Side-chain preferences of a minibinder against a bacterial nucleotidyl transferase domain

A phenylalanine, flanked on its helix by tyrosines and an isoleucine, marks the site considered here. Beside this nonpolar patch lie loops that offer backbone hydrogen-bonding groups and acidic side chains. The target is a bacterial polymerase nucleotidyl transferase domain-containing protein, and the binder is a helical miniprotein of 71 residues. Every structure and binding outcome described below comes from computational prediction, and none has been measured.

The target sequence, which may be one domain of the protein, is: MISLDTINKLCLKIATAYDTEKIILFGSYAQGAATEDSDIDLLVVADIDMPPAKRYGAVRKLADGIPAAFDLIVRTRSEYERLKSVLNDIVYFADKYGKVIYDRSAQR

The starting binder is: MLVKYFKILYKDFREENPGAKLPTNKKSLVEFLEKNFSAVLFLARESIEKMSEEELNSELDELLEIIKENQ

Predicted complex (target, then binder):
Amino acid sequence: MISLDTINKLCLKIATAYDTEKIILFGSYAQGAATEDSDIDLLVVADIDMPPAKRYGAVRKLADGIPAAFDLIVRTRSEYERLKSVLNDIVYFADKYGKVIYDRSAQR
Amino acid sequence: MLVKYFKILYKDFREENPGAKLPTNKKSLVEFLEKNFSAVLFLARESIEKMSEEELNSELDELLEIIKENQ
């Protein structure tokens, strides 16, 4: 099981590298049901100035060297605001049932 | 995990879509899940990967029962 400190380290790397509004932990880690084989599910709400197809890889690279299976979903602010109301979108689940672990507004 | 996440999101789905056509068999259930519950499939992907065919069929039967009970 990966510690919260390790997850927070990745969050800070992402927020340092990109214009990040928030990062939401969801899935088994947020529900307290994680096992040794569980992925760490993170929704990254960030405006990244590159083509959409490149954004996942750029964020995923920041997790290199961390001995954990991160599963990252990267959305812009506008995508997040739109998708959080779409029932069949993972952004909806992350927003309603996930745990915010980095929030720019709380960092002031 | 499939049944757990489905129960959570199915409640929300029924509240927002009270007149939606519901699946009655496994083929239509899979199509229904892919169309309306892609988030559940994503959340449960690790669990599904570990399931035998028999375990998956049992989970799908349970989903059909949940849907029937809420009709």

In the starting model, the binder's first helix lies against target Tyr92, Phe93 and Tyr97, while its third helix covers target Phe26, Ile73 and Ile90. Each variant is built on, and compared with, the best design so far, called the current lead.

The first variant changes binder Ala39, which rests on target Ile90 from the third helix, to Asn. Computed binding goes up, and this variant becomes the current lead. Asn39 keeps the Ile90 contact and hydrogen bonds to the backbone of target Leu87 and Asp89, while its own backbone pairs with that of Asn88. The amide probably helps by satisfying loop groups with which a methyl cannot bond.

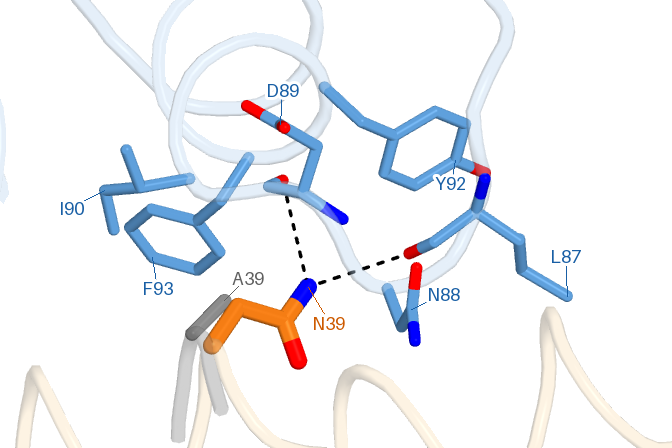
Binder Ala39 to Asn beside target Leu87, Asn88, Asp89 and Ile90, with the old side chain gray, the new one orange and target residues blue. Only one of the repeated predictions is pictured each time, with dashes for its possible hydrogen bonds; the text counts only contacts that most of the models share.

The next variant combines binder Ile8 to Thr with Phe42 to Leu. Ile8, in the first helix, touches target Tyr97, and Phe42, in the third, touches target Ile73 and Ile90. The pair is predicted to weaken binding greatly, and no reliable complex emerges. Both substitutions remove nonpolar surface, a plausible cause, though their shares cannot be separated.

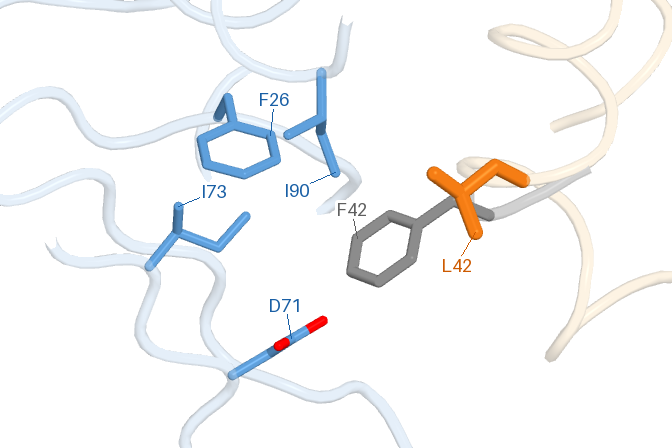
Binder Phe42 to Leu near target Phe26, Asp71, Ile73 and Ile90.

Binder Phe42 to Tyr, made alone, adds a hydroxyl to the ring lying on target Ile73 and Ile90. This is computed to be highly unfavorable. The binder's placement becomes uncertain, leaving no contacts to explain why so small a change matters in this background.

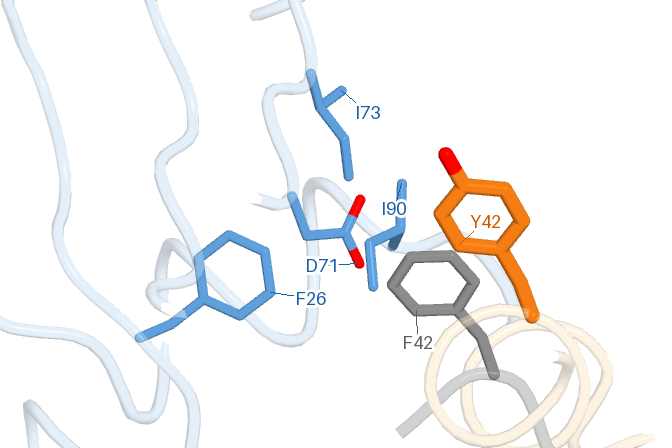
Binder Phe42 to Tyr near target Phe26, Asp71, Ile73 and Ile90.

Binder Asp12 to Gly is then paired with Phe42 to Val, again over target Ile73 and Ile90. Asp12, in the first helix, hydrogen bonds to target Tyr92 and Tyr97 and forms a salt bridge with Lys96. Computed binding goes down sharply, with no dependable pose. Glycine lacks the carboxylate and tends to destabilize helices, and valine has less reach than a ring, so either could be responsible.

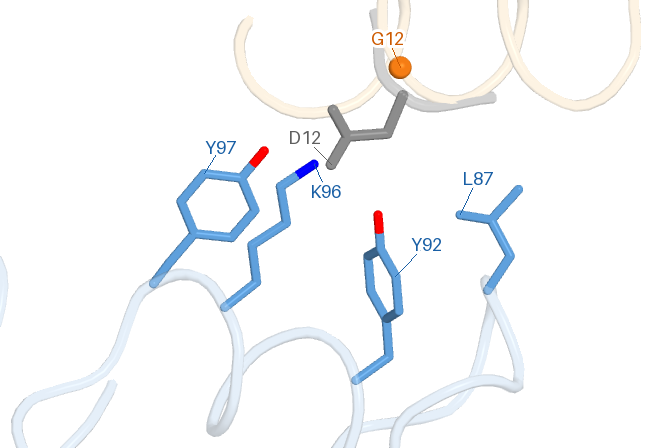
Binder Asp12 to Gly, laid onto the earlier design's pose, with target Tyr92, Lys96 and Tyr97.

Another variant takes binder Ile8, against target Tyr97, to Phe, and binder Asn39, bonded to the target's Leu87 to Asp89 loop, to Thr. It is predicted to bind far more weakly and cannot be placed with confidence. Threonine may be too short to reproduce the amide's bonds, or the new ring may crowd Tyr97.

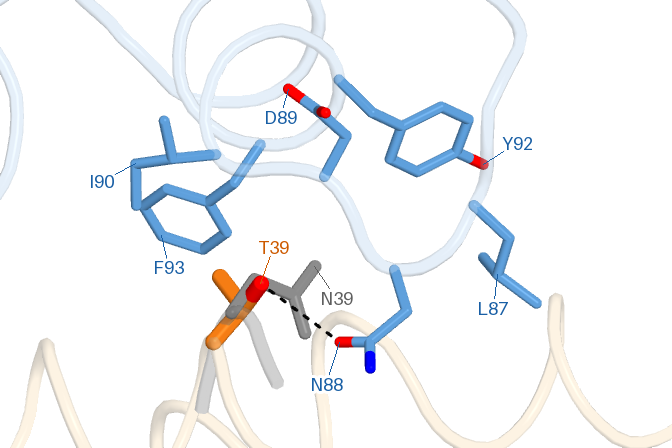
Binder Asn39 to Thr beside target Leu87, Asn88, Asp89 and Ile90.

Binder Phe13, which leans on target Leu87 from the first helix, is changed to Ile. This substitution alone is expected to reduce affinity greatly, and the geometry of the complex is unresolved. Since both residues are hydrophobic, the ring's shape probably matters, either for reaching Leu87 or for the binder's own packing.

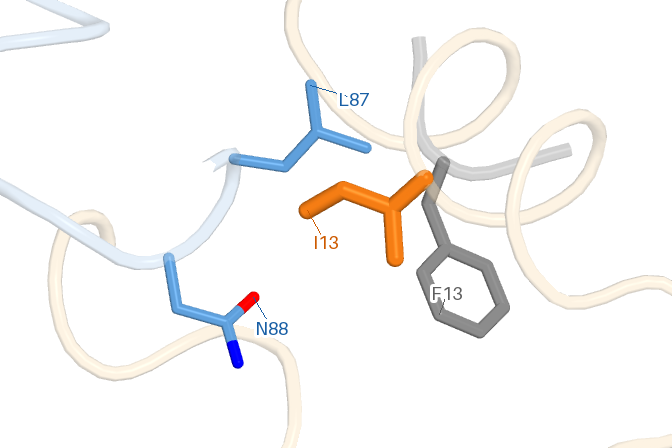
Binder Phe13 to Ile beside target Leu87 and Asn88.

Binder Leu9 to Gln comes together with Asn39 to Ala. Leu9 sits on target Tyr92 and Phe93, and Asn39 holds the neighboring loop. The combination is predicted to weaken binding. Gln9 keeps Phe93 and bonds to the backbone of target Leu87 but leaves Tyr92, while Ala39 touches only target Ile90. Elsewhere, binder Phe42 loses target Ile73, and new contacts include a salt bridge from binder Lys50 to target Asp37. The lost loop bonds and nonpolar packing presumably outweigh these gains.

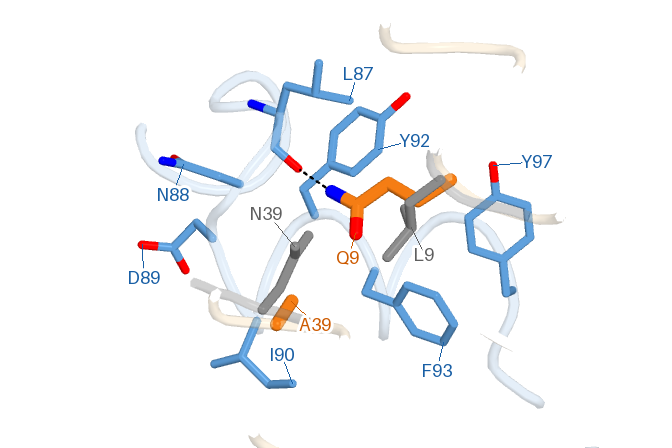
Binder Asn39 to Ala and Leu9 to Gln with target Leu87, Ile90, Tyr92 and Phe93.

The following variant carries binder Tyr5 to Glu, Leu9 to Val and Asn36 to Gln. Tyr5 contacts target Phe93, Leu9 contacts Tyr92 and Phe93, and Asn36, in the second helix, only grazes target Asn88. Together they are computed to be strongly unfavorable, and no trustworthy arrangement results. A charge and a shorter side chain probably cover Phe93 poorly, although no substitution is isolated.

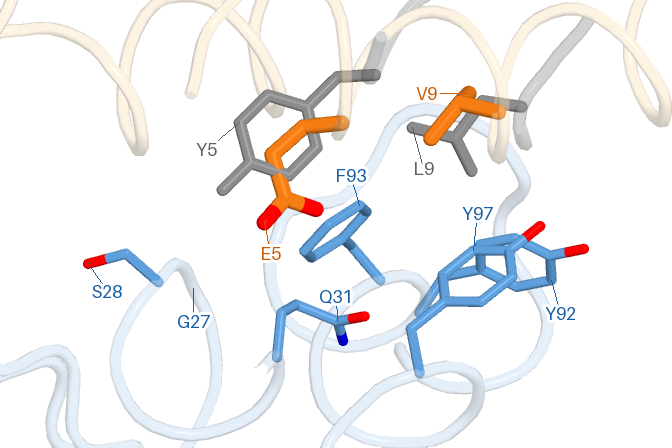
Binder Tyr5 to Glu and Leu9 to Val near target Gly27, Ser28, Tyr92 and Phe93.

Binder Leu43 to Gln alters a third-helix residue nestled among target Phe26, Ile90 and Phe93. Computed binding drops steeply, and the binder finds no clear position. A likely reason is the cost of burying an amide among nonpolar side chains that cannot replace its hydrogen bonds to water.

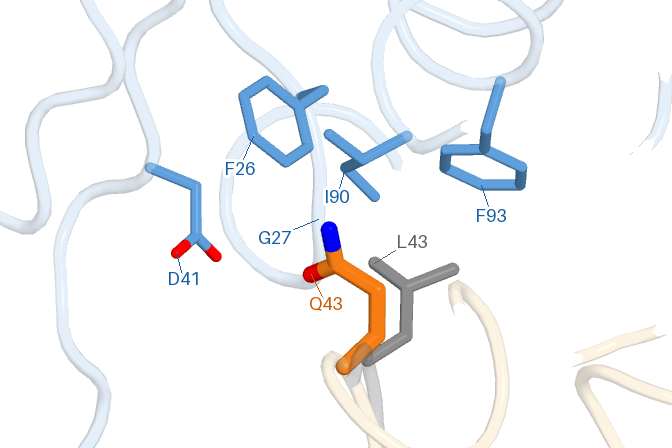
Binder Leu43 to Gln, laid onto the earlier design's pose, with target Phe26, Ile90 and Phe93.

Binder Asp12 to Trp and Phe13 to Met change adjacent residues, the former bonded to target Tyr92, Lys96 and Tyr97, the latter touching target Leu87. The variant is predicted to bind much more weakly, without a credible docked structure. Loss of the polar network, of the ring at Leu87, or of both could account for this.

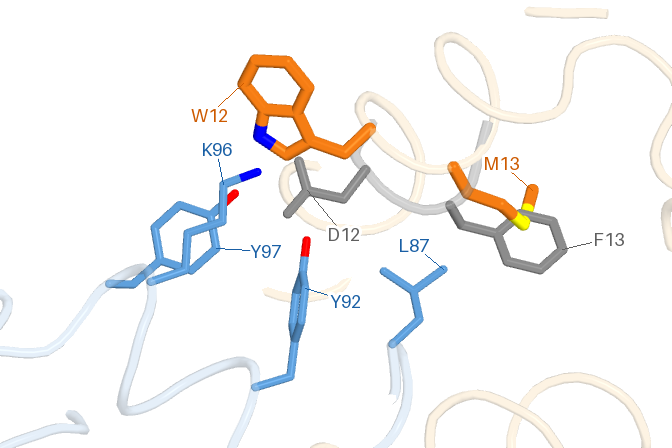
Binder Asp12 to Trp and Phe13 to Met, laid onto the earlier design's pose, with target Leu87, Tyr92, Lys96 and Tyr97.

Binder Phe42 to Ser puts a small polar residue in place of the ring on target Ile73 and Ile90. It is expected to reduce affinity severely, and the binding mode is left undefined. Serine probably leaves both isoleucines uncovered, in keeping with the variants that carry leucine or valine here.

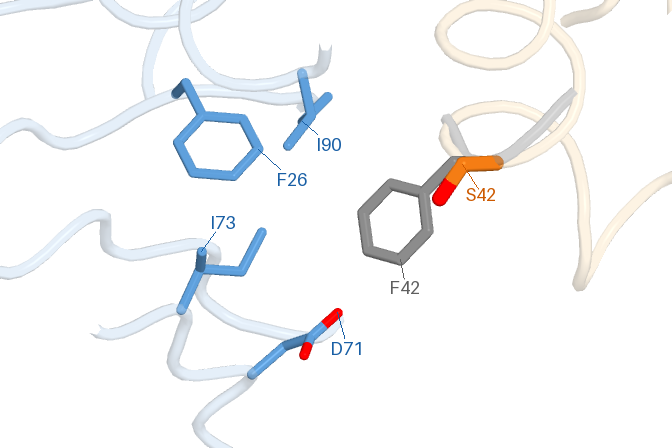
Binder Phe42 to Ser, laid onto the earlier design's pose, with target Ile73 and Ile90.

Next come binder Glu16 to Lys, Leu43 to Tyr and Arg45 to Tyr. Glu16 touches target Leu87, Leu43 meets target Phe26, Ile90 and Phe93, and Arg45 forms a salt bridge with target Asp71. Computed binding goes down by a large margin, with no reliable model of the interface. Tyrosine may be too bulky at position 43 and cannot keep the salt bridge at 45, but the individual effects are unknown.

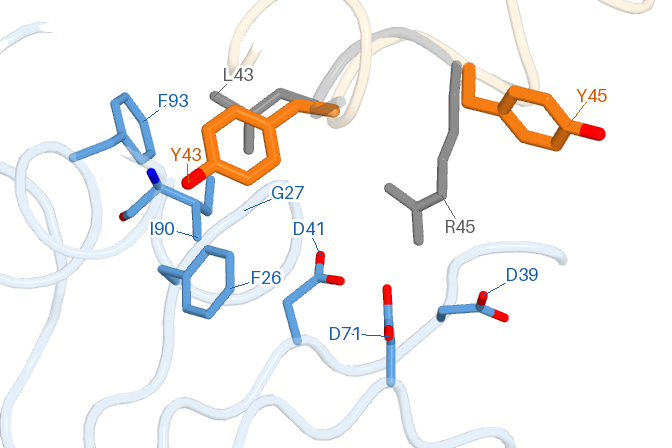
Binder Leu43 to Tyr and Arg45 to Tyr, laid onto the earlier design's pose, with target Phe26, Asp71, Ile90 and Phe93.

Binder Leu9, on target Tyr92 and Phe93, is changed to Met. Predicted binding is essentially unchanged, so the current lead keeps leucine. Methionine retains both aromatic contacts and also reaches target Leu87, a gain perhaps offset by the cost of ordering a more flexible chain.

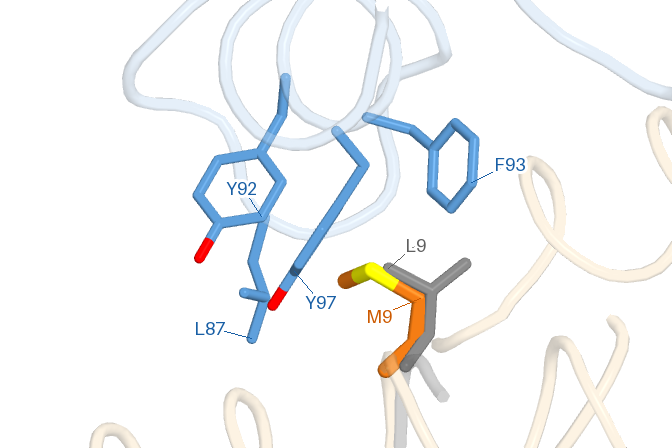
Binder Leu9 to Met with target Leu87, Tyr92, Phe93 and Tyr97.

Binder Asp12 to Trp now appears alone, at the position bonded to target Tyr92, Lys96 and Tyr97. It is computed to be very unfavorable and yields no convincing complex, even with binder Phe13 intact. The variants with glycine and tryptophan here fare alike despite their opposite sizes, which suggests that the missing carboxylate is the common cause.

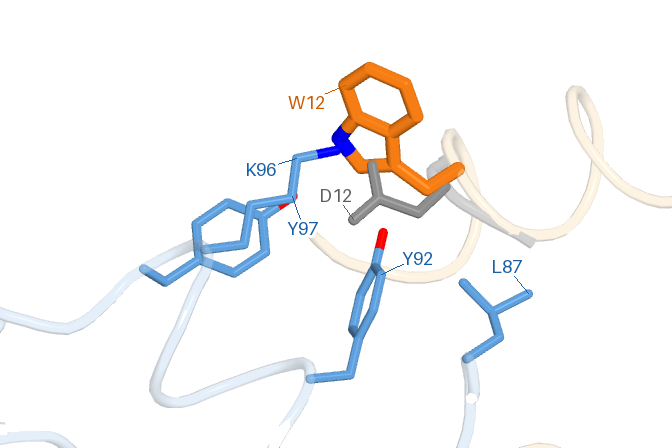
Binder Asp12 to Trp, laid onto the earlier design's pose, with target Tyr92, Lys96 and Tyr97.

Binder Glu16 to Gln is combined with Glu46 to Arg. Glu16 lies against target Leu87, and Glu46, in the third helix, is close to target Asp39. The pair is predicted to strengthen binding, and both substitutions join Asn39 in the current lead. Gln16 keeps Leu87 and adds a hydrogen bond to target Tyr92, while Arg46 forms a salt bridge with target Asp39. Turning repulsion between like charges into attraction is a plausible benefit, though the new hydrogen bond may contribute too.

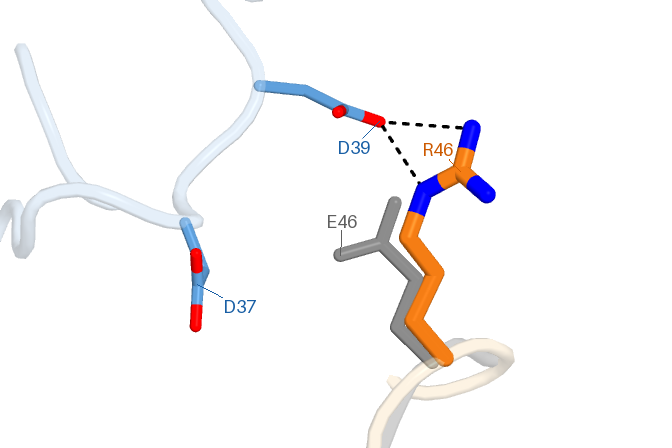
Binder Glu46 to Arg near target Asp37 and Asp39.

On this background, binder Lys4 to Phe, Leu9 to Met and Phe42 to Tyr are made together. Lys4, in the first helix, hydrogen bonds to target Gln31, Leu9 touches target Tyr92 and Phe93, and Phe42 touches target Asp71, Ile73 and Ile90. The variant is predicted to bind more tightly and becomes the current lead. Phe4 lies on target Gln31 and Ala33, Met9 adds Leu87, and Tyr42 hydrogen bonds to Asp71 while still covering both isoleucines. Binder Tyr5 also gains contact with target Gly27 and a hydrogen bond to the backbone of Ser28.

The broader interface may explain the gain, but no single substitution can be credited. On the earlier lead, Met9 alone is computed to be neutral and Tyr42 alone highly unfavorable. The effect of the hydroxyl thus seems to depend on the surrounding sequence, for reasons the contacts do not settle.

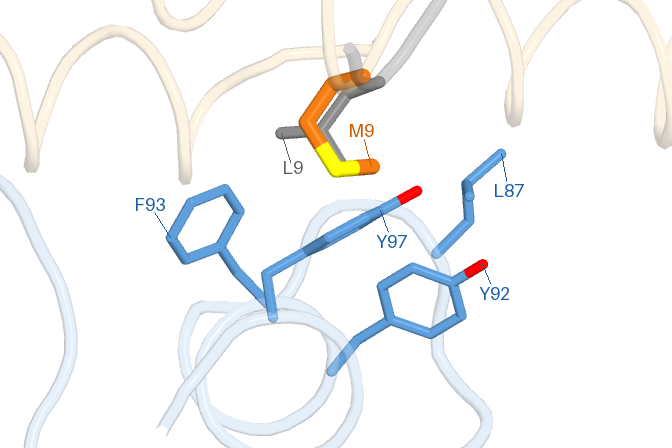
Binder Leu9 to Met among target Leu87, Tyr92, Phe93 and Tyr97.

A further variant carries binder Asn39 to Ala, Arg46 to Lys and Asp61 to Asn. Asn39 bonds to the target's Leu87 to Asp89 loop, Arg46 pairs with target Asp39, and Asp61, in the fourth helix, has no persistent target contact. The set is expected to reduce affinity and is not carried forward. Lys46 preserves the salt bridge, Asn61 still makes no lasting contact, and binder Met9 gains target Tyr97, but Ala39 retains only Ile90. The lost loop bonds are the likeliest cause, given the first variant's direct comparison of alanine and asparagine.

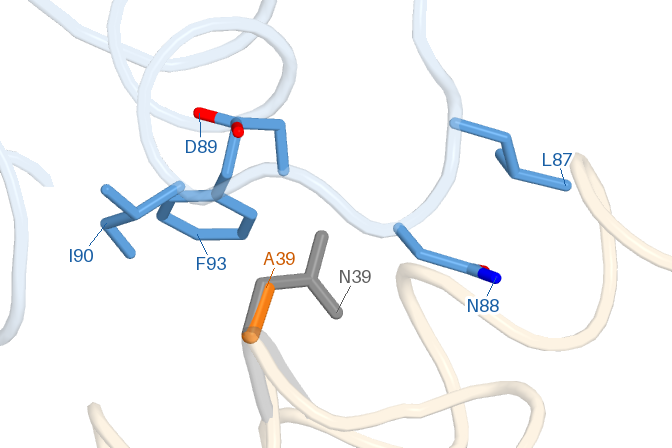
Binder Asn39 to Ala beside target Leu87, Asn88, Asp89 and Ile90.

The best design overall carries Lys4 to Phe, Leu9 to Met, Glu16 to Gln, Ala39 to Asn, Phe42 to Tyr and Glu46 to Arg. It is predicted to bind far more tightly than the start, and its interface is modelled with confidence.

Its sequence is: MLVFYFKIMYKDFREQNPGAKLPTNKKSLVEFLEKNFSNVLYLARRSIEKMSEEELNSELDELLEIIKENQ

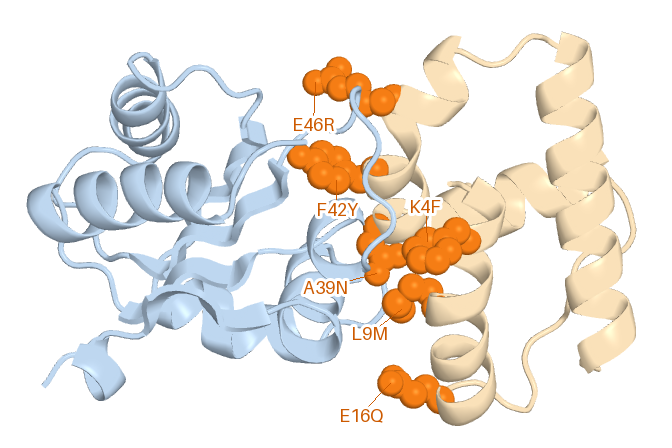
The whole final complex, with the target pale blue, the binder pale orange and side chains that differ from the start as orange spheres.

Against this target, the predictions favor a nonpolar center ringed by specific polar bonds. In the binder's third helix, the center takes leucine at 43, among target Phe26, Ile90 and Phe93, and an aromatic ring at 42, over target Ile73 and Ile90. Tyrosine serves at 42 only in the company of other substitutions. In the first helix, the favored pattern keeps Phe13 on target Leu87 and leucine or methionine at 9. Phe4, Tyr5 and Ile8 extend this face, although their positions are varied only in combinations.

Around the center, the clearest computed preferences are for binder Asp12, facing target Tyr92, Lys96 and Tyr97, and binder Asn39, facing the loop backbone. With less direct support, the models also favor glutamine at 16 and positive side chains at 45 and 46, opposite target Asp71 and Asp39. They argue against a polar residue at 43, a nonaromatic one at 13 or 42, an acid beside target Asp39, and any loss of the carboxylate at 12 or the amide at 39.